# Reshaping a minibinder against ScpB

The target is the SMC-Scp complex subunit ScpB from Terriglobia.

Target sequence: MKLSLPALETLAVIAYKQPITAPEIMEIRGVQGAGVLKTLVERRLIATAGRKAVIGKPILYKTTREFLVQFGLRDLAELPTLKEFQELARFDTEPAAVEPEPAPAPVATEDPAETPAPAVQDPPVEFET

Starting binder sequence: SNEESEEDYEDFFFNVEDDLAPLAALAKSPEGQIIYNTIRSLIDEAQEAYKNGDKEKARRTILYIAAGIVLLLSN

Predicted starting complex, target first:
């Protein structure tokens, strides 16, 4: 079966933000996707992970071991990080204009994360590392 | 054991010909455009790897597409 763009979007959101509810997925994607969730469950790429302890107790979703097997991953830590994607996106075009790596200026809390970046906060200079 | 996990669904395939307009619409900033263009290049790579029978490369490339989509949605 082909993986449609909506299915890939939904799978990506779950993979990087799990455990996550359908309403939260809808907020991130901006569209409803109940049929896509059903498809991903039928293909065993995602499963329920209990219910969130908020009003309504919505179902939580996570990726499965089958997801790991299908993508040849030992565990979720082997998912490409968002930073790795950014490095790929700017491969060999970023002159290291500056830095020493001592670090990117650590930003105290540049962005109160609702965990949009599973790896790190997204400082402007992470493209170099 | 290979019984269940070996189902080897070769139909596991992302089709580039899906309408990408929803992704393009998310690319509002210059950074978003770079992310979107990179996703498009990765889609082509995944299709080529799939055509060549390189399932490992195709699957890994799809994971990078997934990461890019999450960035674009967060943009």
């Amino acid at each position: 079966m082909k993986l449609s763009l909506p299915a890939l979007e939904t799978l990506a959101v779950i993979a990087y933000k799990q455990p996550i509810t359908a309403p939260e997925i809808m907020e991130i994607r901006g569209v409803q996707g109940a049929g896509v969730l059903k498809t991903l469950v039928e293909r065993r790429l995602i499963a329920t992970a209990g219910r969130k302890a908020v009003i309504g107790k919505p179902i939580l979703y996570k990726t499965t071991r089958e997801f790991l097997v299908q993508f040849g991953l030992r565990d979720l830590a082997e998912l490409p990080t968002l930073k790795e994607f950014q490095e790929l996106a700017r491969f060999d075009t970023e002159p290291a204009a500056v830095e020493p790596e001592p670090a990117p200026a650590p930003v105290a809390t540049e962005d109160p994360a609702e965990t949009p970046a599973p790896a790190v906060q997204d400082p402007p200079v992470e493209f170099e590392t | 054991s290979n019984e269940e996990s070996e189902e080897d669904y070769e139909d596991f395939f992302f089709n580039v010909e899906d309408d990408l307009a929803p992704l393009a619409a998310l690319a509002k900033s210059p950074e978003g455009q770079i992310i979107y263009n990179t996703i498009r290049s990765l889609i082509d790579e995944a299709q080529e790897a799939y055509k060549n029978g390189d399932k490992e490369k195709a699957r890994r490339t799809i994971l990078y597409i997934a990461a890019g989509i999450v960035l674009l949605l967060s943009n």

All structures and binding effects described here were computed, and none was measured.

## Binder helices and the target's Phe85

The first trial, p.Leu42Val in the binder, was predicted to destabilize the complex greatly. Leu42, in helix 2, had rested against target Phe85 and Leu88, which valine scarcely reached. This hydrophobic patch seems to need leucine's extra length.

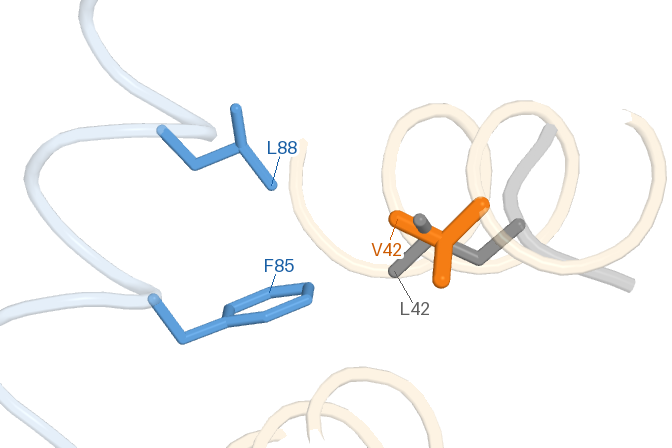
The p.Leu42Val replacement beside target Phe85 and Leu88, with the old side chain gray, the new one orange and target residues blue. The close-ups each come from a single predicted structure, whose polar contacts are dashed; some don't hold up in repeat predictions, and the text doesn't count them.

With p.Leu20Ala, p.Leu71Val and p.Leu73Arg together, predicted binding was weaker than for the starting design. In helix 1, Ala20 lost leucine's contact with target Leu5. In helix 3, Val71 kept the same partners, while Arg73 added a salt bridge to target Glu9 and a hydrogen bond to the backbone of target Arg29. Those polar gains may not have repaid the trimming of hydrophobic side chains.

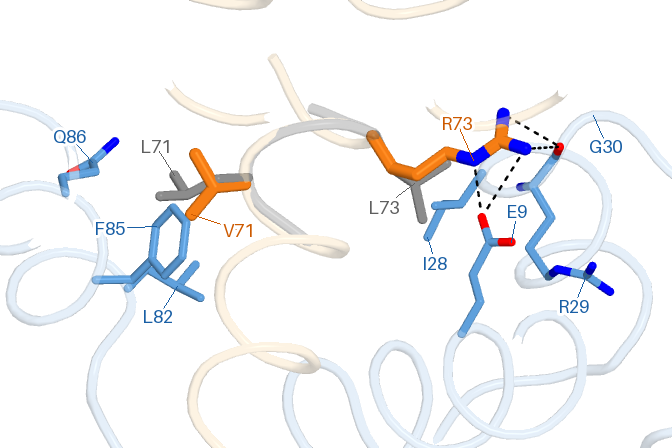
The p.Leu73Arg and p.Leu71Val replacements with target Glu9, Ile28, Arg29, Leu82, Phe85 and Gln86.

The replacement p.Gly68Val was predicted to be very harmful. Gly68, in helix 3, had only grazed target Phe85. Valine pressed against that ring, but the binder shifted and its Ile39 and Leu42 lost hold of it. Glycine probably leaves room that the ring needs.

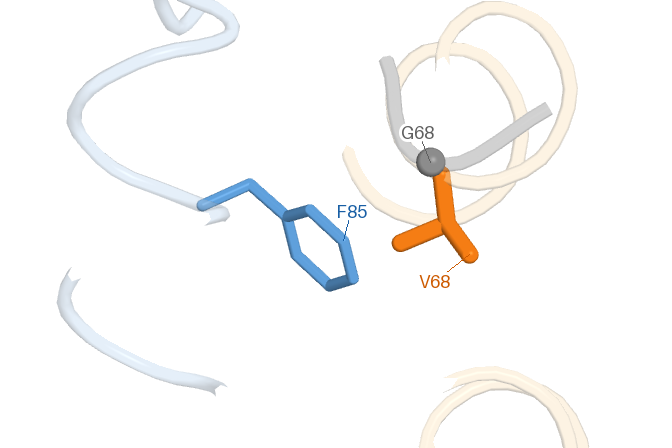
The p.Gly68Val replacement beside target Phe85.

## The target's N-terminus and the helical face

Next, p.Glu7Phe was predicted to stabilize the complex, and it was carried forward. Glu7, in the binder's opening loop, had no stable partner, whereas phenylalanine lay against target Leu3. Binder Glu6 and Asp8 also gained backbone hydrogen bonds with target Met1, suggesting that a hydrophobic anchor helped align the two chain ends.

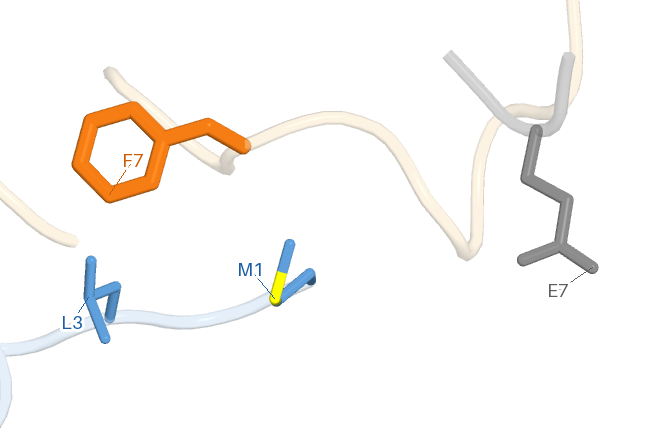
The p.Glu7Phe replacement near target Met1 and Leu3, with the old binder laid onto the new model.

Combining p.Asp19Ile, p.Tyr64Ala and p.Leu73His made predicted binding much weaker than for the best design so far. Ile19 kept target Leu5 but lost Pro6. Ala64 gave up tyrosine's packing against target Pro80 and Leu88, and His73 only brushed target Ile28 and Arg29. Each site lost contact, so no single replacement could be blamed.

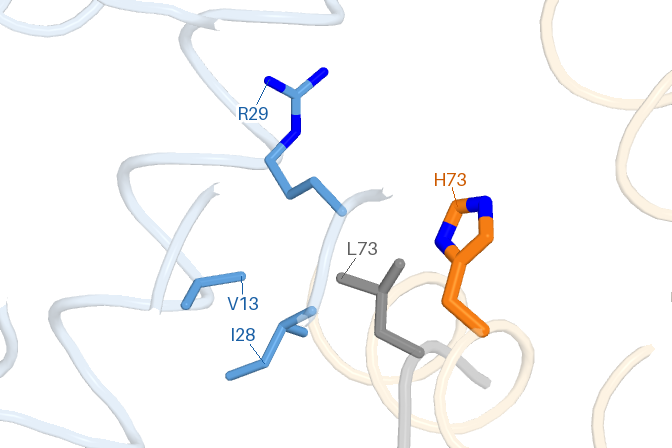
The p.Leu73His replacement with target Val13, Ile28 and Arg29.

The combination of p.Glu6Asp, p.Asp11Phe and p.Leu20Met was predicted to be helpful, and all three were kept. Asp6 preserved the backbone bond with target Met1, and Met20 still met target Leu5. In helix 1, Asp11 had touched only target Lys2, but Phe11 spread across Lys2, Leu3 and Ser4, plausibly burying more surface. Binder Asp8 also gained a salt bridge to that lysine.

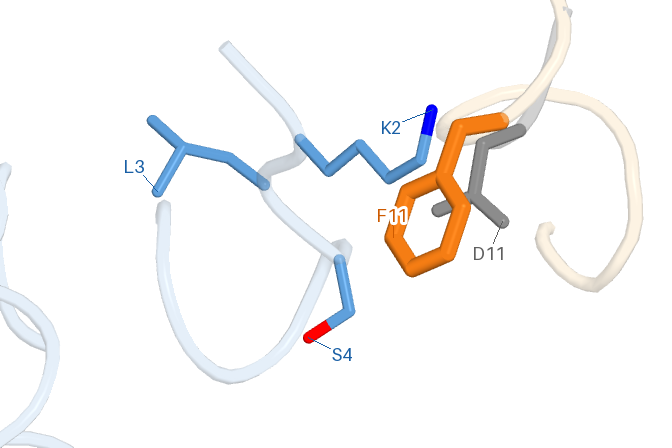
The p.Asp11Phe replacement beside target Lys2, Leu3 and Ser4.

On this new background, p.Asp6Val was predicted to destabilize the complex. Valine lost the backbone hydrogen bond with target Met1, and binder Asp8 no longer lay against target Lys2. Glutamate and aspartate had both supported that bond, so a branched, nonpolar residue may favor a less suitable loop shape.

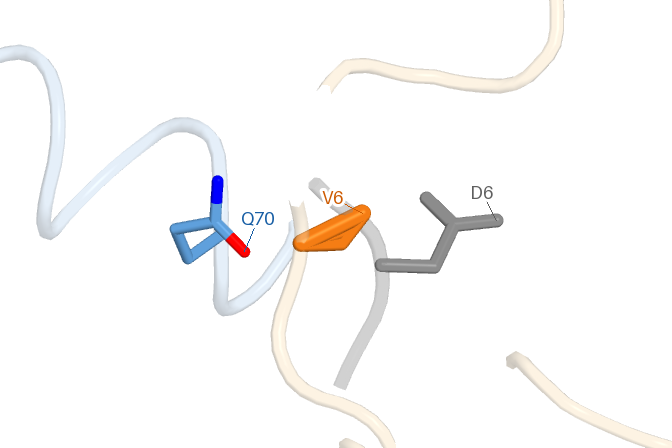
The p.Asp6Val replacement near target Gln70.

Predicted binding became far weaker when p.Leu63Tyr was paired with p.Gly68Pro. Tyr63 retained leucine's partners, target Phe71, Leu73 and Pro80. Pro68 pressed on target Phe85, while binder Ile35 and Ile39 lost that ring. Proline may have crowded the site, as valine seemed to, and it also tends to distort helices.

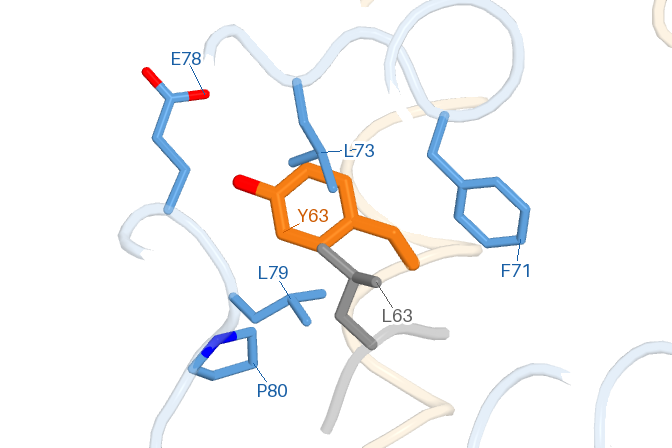
The p.Leu63Tyr replacement among target Phe71, Leu73, Glu78, Leu79 and Pro80.

The reversion p.Phe11Asp was predicted to be harmful. Contact shrank from target Lys2, Leu3 and Ser4 to Lys2 alone, and binder Asp8 lost its salt bridge. Made alone, this replacement showed that Phe11 contributed in its own right, apparently because a broad ring suits this stretch better than a small acid.

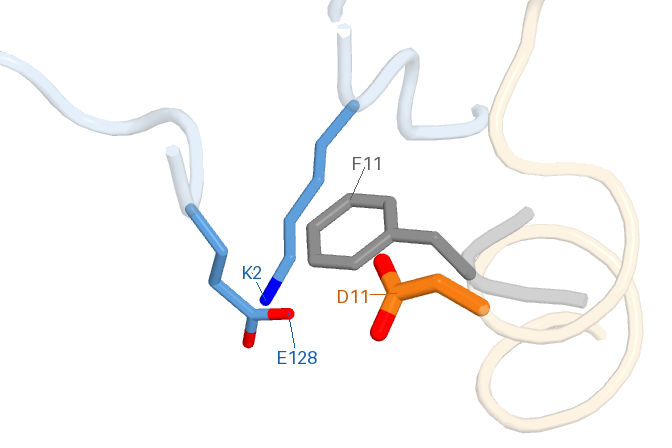
The p.Phe11Asp replacement with target Lys2 and Glu128, the old binder being laid onto the new model.

## Around the target's first helix

A trial of p.Ile39Trp, p.Ala66Glu and p.Ile69Gln was predicted to destabilize the complex severely. Trp39 still touched target Phe85, but Glu66 brought a negative charge close to target Glu9, and Gln69 lost isoleucine's contact with that residue. The binder shifted, and its Phe7 came away from target Met1 and Leu3. Repulsion and added bulk could both have contributed.

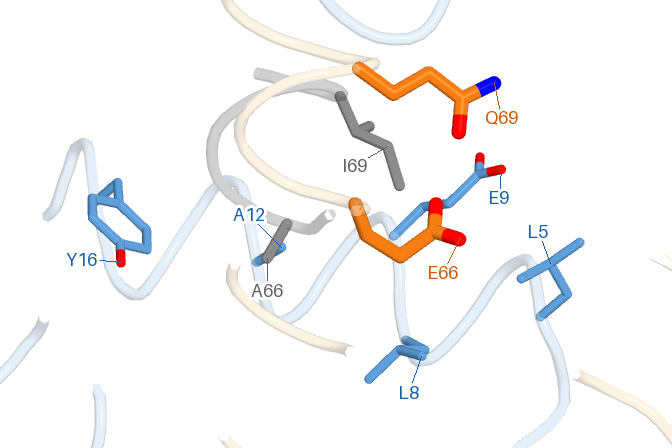
The p.Ala66Glu and p.Ile69Gln replacements with target Leu5, Leu8, Glu9, Ala12 and Tyr16.

With p.Phe11Asp, p.Val16Asp and p.Met20Asp, all in helix 1, predicted binding was much weaker. Asp11 only skimmed the target's N-terminus, Asp16 had no lasting partner, and Asp20 kept little of methionine's contact with target Leu5. The binder also moved. Charged groups are probably poor cover for this leucine-rich surface.

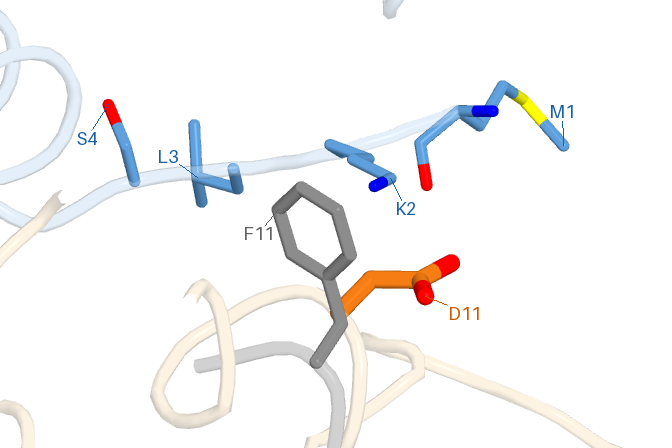
The p.Phe11Asp replacement near target Met1, Lys2, Leu3 and Ser4.

## Along the binder's third helix

The replacement p.Ala67Lys was predicted to be harmless, though no improvement, and was not kept. Alanine had touched target Tyr16, and lysine additionally reached Pro80, Thr81, Leu82 and Phe85. However, binder Ile39 and Leu42 lost target Phe85, so gains and losses may have cancelled.

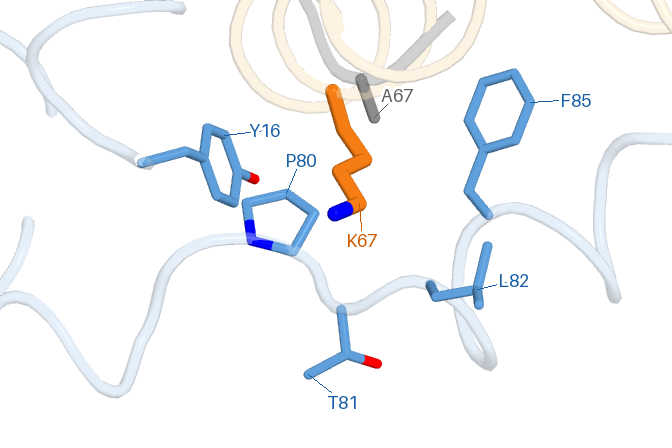
The p.Ala67Lys replacement among target Tyr16, Pro80, Thr81, Leu82 and Phe85.

Together, p.Arg60Tyr and p.Leu73Phe left predicted binding about the same, and neither was carried forward. Tyr60 gave up arginine's hydrogen bond to the backbone of target Glu78. Phe73 kept target Ile28 and Arg29 and added Glu9 and Val13, perhaps offsetting that loss.

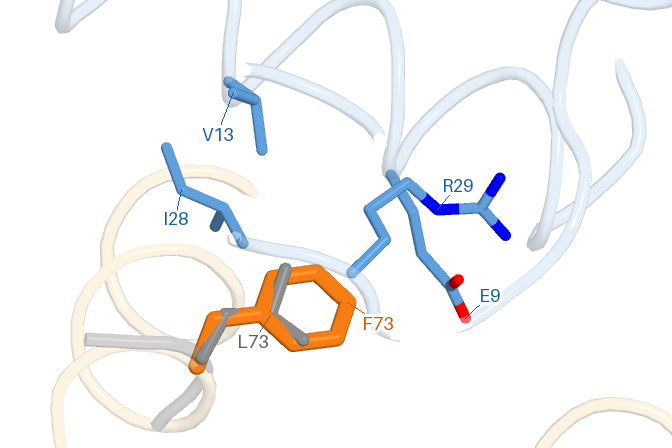
The p.Leu73Phe replacement with target Glu9, Val13, Ile28 and Arg29.

On its own, p.Leu63Tyr was predicted to be very harmful. Tyrosine kept target Leu73 and Pro80 but exchanged Phe71 for Leu79, and binder Ile39 lost target Phe85. The large loss thus did not require the earlier proline. This hydrophobic site seems to fit leucine better than a larger ring bearing a hydroxyl.

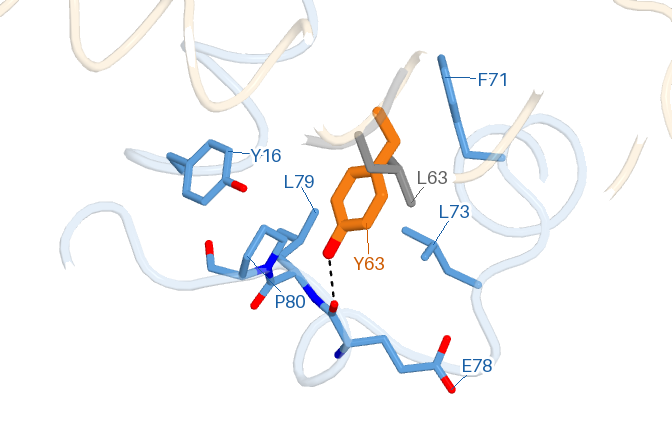
The p.Leu63Tyr replacement among target Tyr16, Phe71, Leu73, Glu78, Leu79 and Pro80.

The set p.Phe12Leu, p.Glu31Ser and p.Leu71Asp was predicted to destabilize the complex strongly. In helix 1, Phe12 had covered target Ser4, Leu5 and Leu8, and leucine held none of them. Ser31 lost only glancing contacts. Asp71 formed a hydrogen bond to target Gln86 but placed a charge against Phe85. Lost aromatic packing and a poorly solvated acid are both plausible causes.

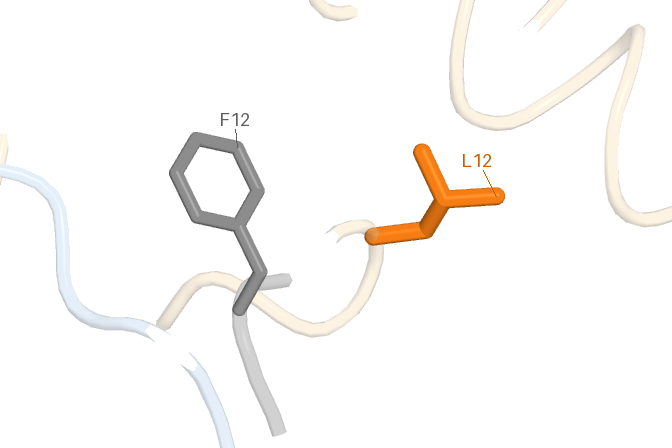
The p.Phe12Leu replacement, with the old binder laid onto the new model and no target residue near enough to draw.

## Helix 2 and the edges of the interface

Pairing p.Thr38Met with p.Ala66Ile made predicted binding far weaker. Met38 added target Leu88 to threonine's partners, Phe85 and Ala89. Ile66 met target Ala12, Tyr16 and Phe71, where alanine had made only faint contacts. Yet binder Phe7 and Asp8 lost contacts with the target's N-terminus, so the extra bulk may have disturbed the fit elsewhere.

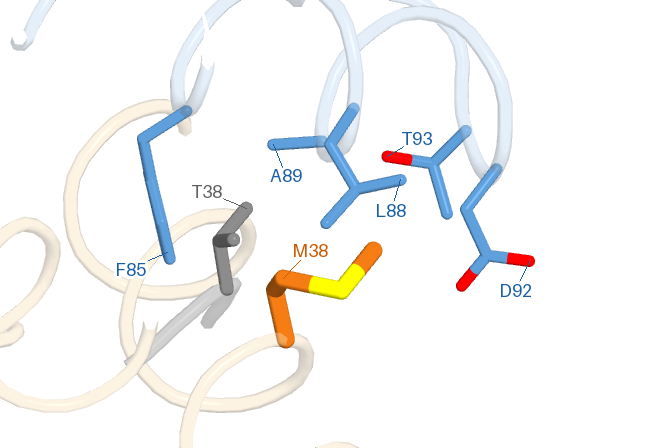
The p.Thr38Met replacement with target Phe85, Leu88, Ala89, Asp92 and Thr93.

The replacements p.Glu10Asp and p.Ser41Asp were jointly predicted to stabilize the complex, and both joined the best design so far. Neither position, in helices 1 and 2 respectively, held the target before or after. Binder Ser5 gained hydrogen bonds to target Gln70, but the contacts do not explain how the replacements brought this about.

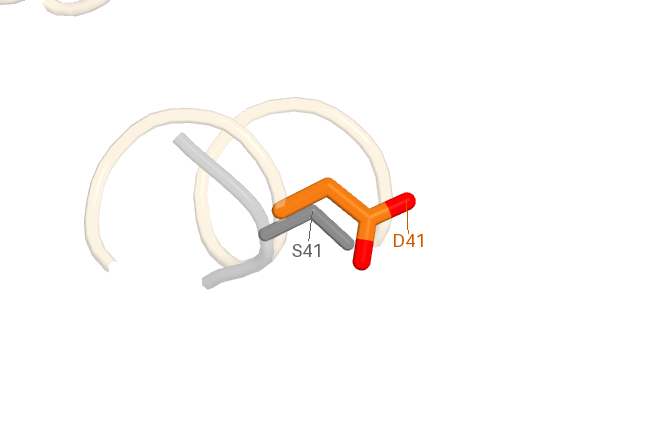
The p.Ser41Asp replacement, with no target residue near enough to draw.

Introducing p.Asp19Ile, p.Arg59Phe and p.Ile69Met was predicted to be very harmful. Ile19 again lost target Pro6, and Met69 left target Glu9. Arg59, in helix 3, had donated a hydrogen bond to the backbone of target Phe71. Phenylalanine's side chain cannot do so, and it met target Leu73 instead. Any of these losses could have mattered.

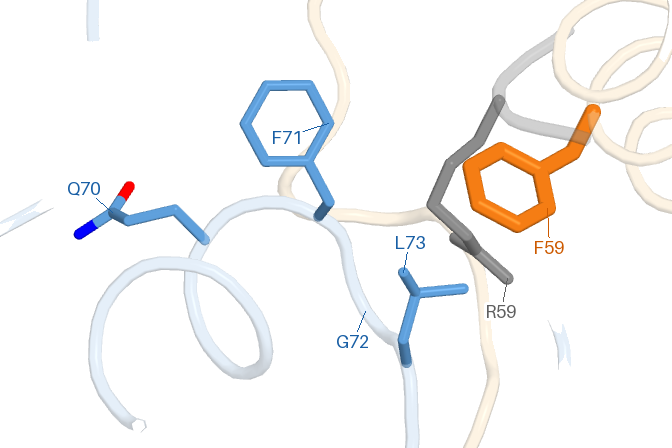
The p.Arg59Phe replacement near target Gln70, Phe71, Gly72 and Leu73.

With p.Phe12Tyr and p.Ile35Glu, predicted binding was much weaker. Tyr12 traded target Ser4, Leu5 and Leu8 for Lys2, and binder Ser5 lost its bonds to target Gln70. Glu35 still touched target Phe85, now with a charged side chain. Both sites may prefer nonpolar groups, though their effects were not separated.

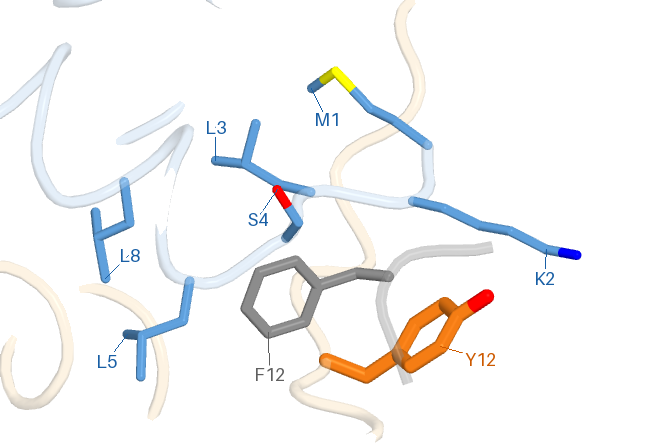
The p.Phe12Tyr replacement with target Met1, Lys2, Leu3, Ser4, Leu5 and Leu8.

## The whole interface

The best design overall carried p.Glu6Asp, p.Glu7Phe, p.Glu10Asp, p.Asp11Phe, p.Leu20Met and p.Ser41Asp. Its predicted binding was far stronger than the starting design's, and its interface was modelled with confidence.

Final binder sequence: SNEESDFDYDFFFFNVEDDMAPLAALAKSPEGQIIYNTIRDLIDEAQEAYKNGDKEKARRTILYIAAGIVLLLSN

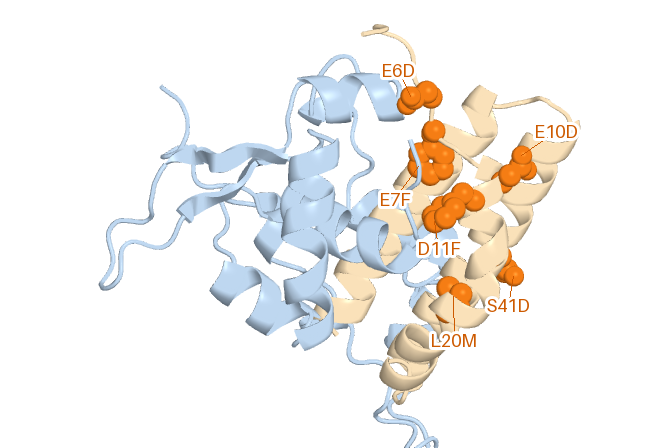
The whole final complex, with the target pale blue, the binder pale orange and side chains that differ from the start shown as orange spheres.

Against the target's N-terminus, the predictions favor phenylalanine at binder positions 7 and 11, both supported by single replacements. Around them, binder Asp6 and Asp8 pair with the backbone of target Met1, Asp8 also engages target Lys2, and Ser5 bonds to target Gln70. Combined trials suggest keeping Phe12 and a long nonpolar residue at binder position 20 over target Leu5.

Around target Phe85, the predictions favor the original fit, with binder Ile35, Thr38, Ile39, Leu42 and Leu71 against the ring and Gly68 leaving room. Elsewhere on helix 3, they favor binder Leu63 against target Phe71, Leu73 and Pro80 and, less certainly, binder Arg59 for its bond to the target backbone, a small residue at 66, and Tyr64, Ile69 and a hydrophobic residue at 73 for packing.

The predictions argue against shortening binder Leu42, putting valine at 6, or adding bulk at 63 or 68. Designs that placed acids on hydrophobic patches or beside target Glu9 also fared poorly. Extra local contact generally brought no predicted benefit when it loosened the hold on the target's Phe85 or N-terminus.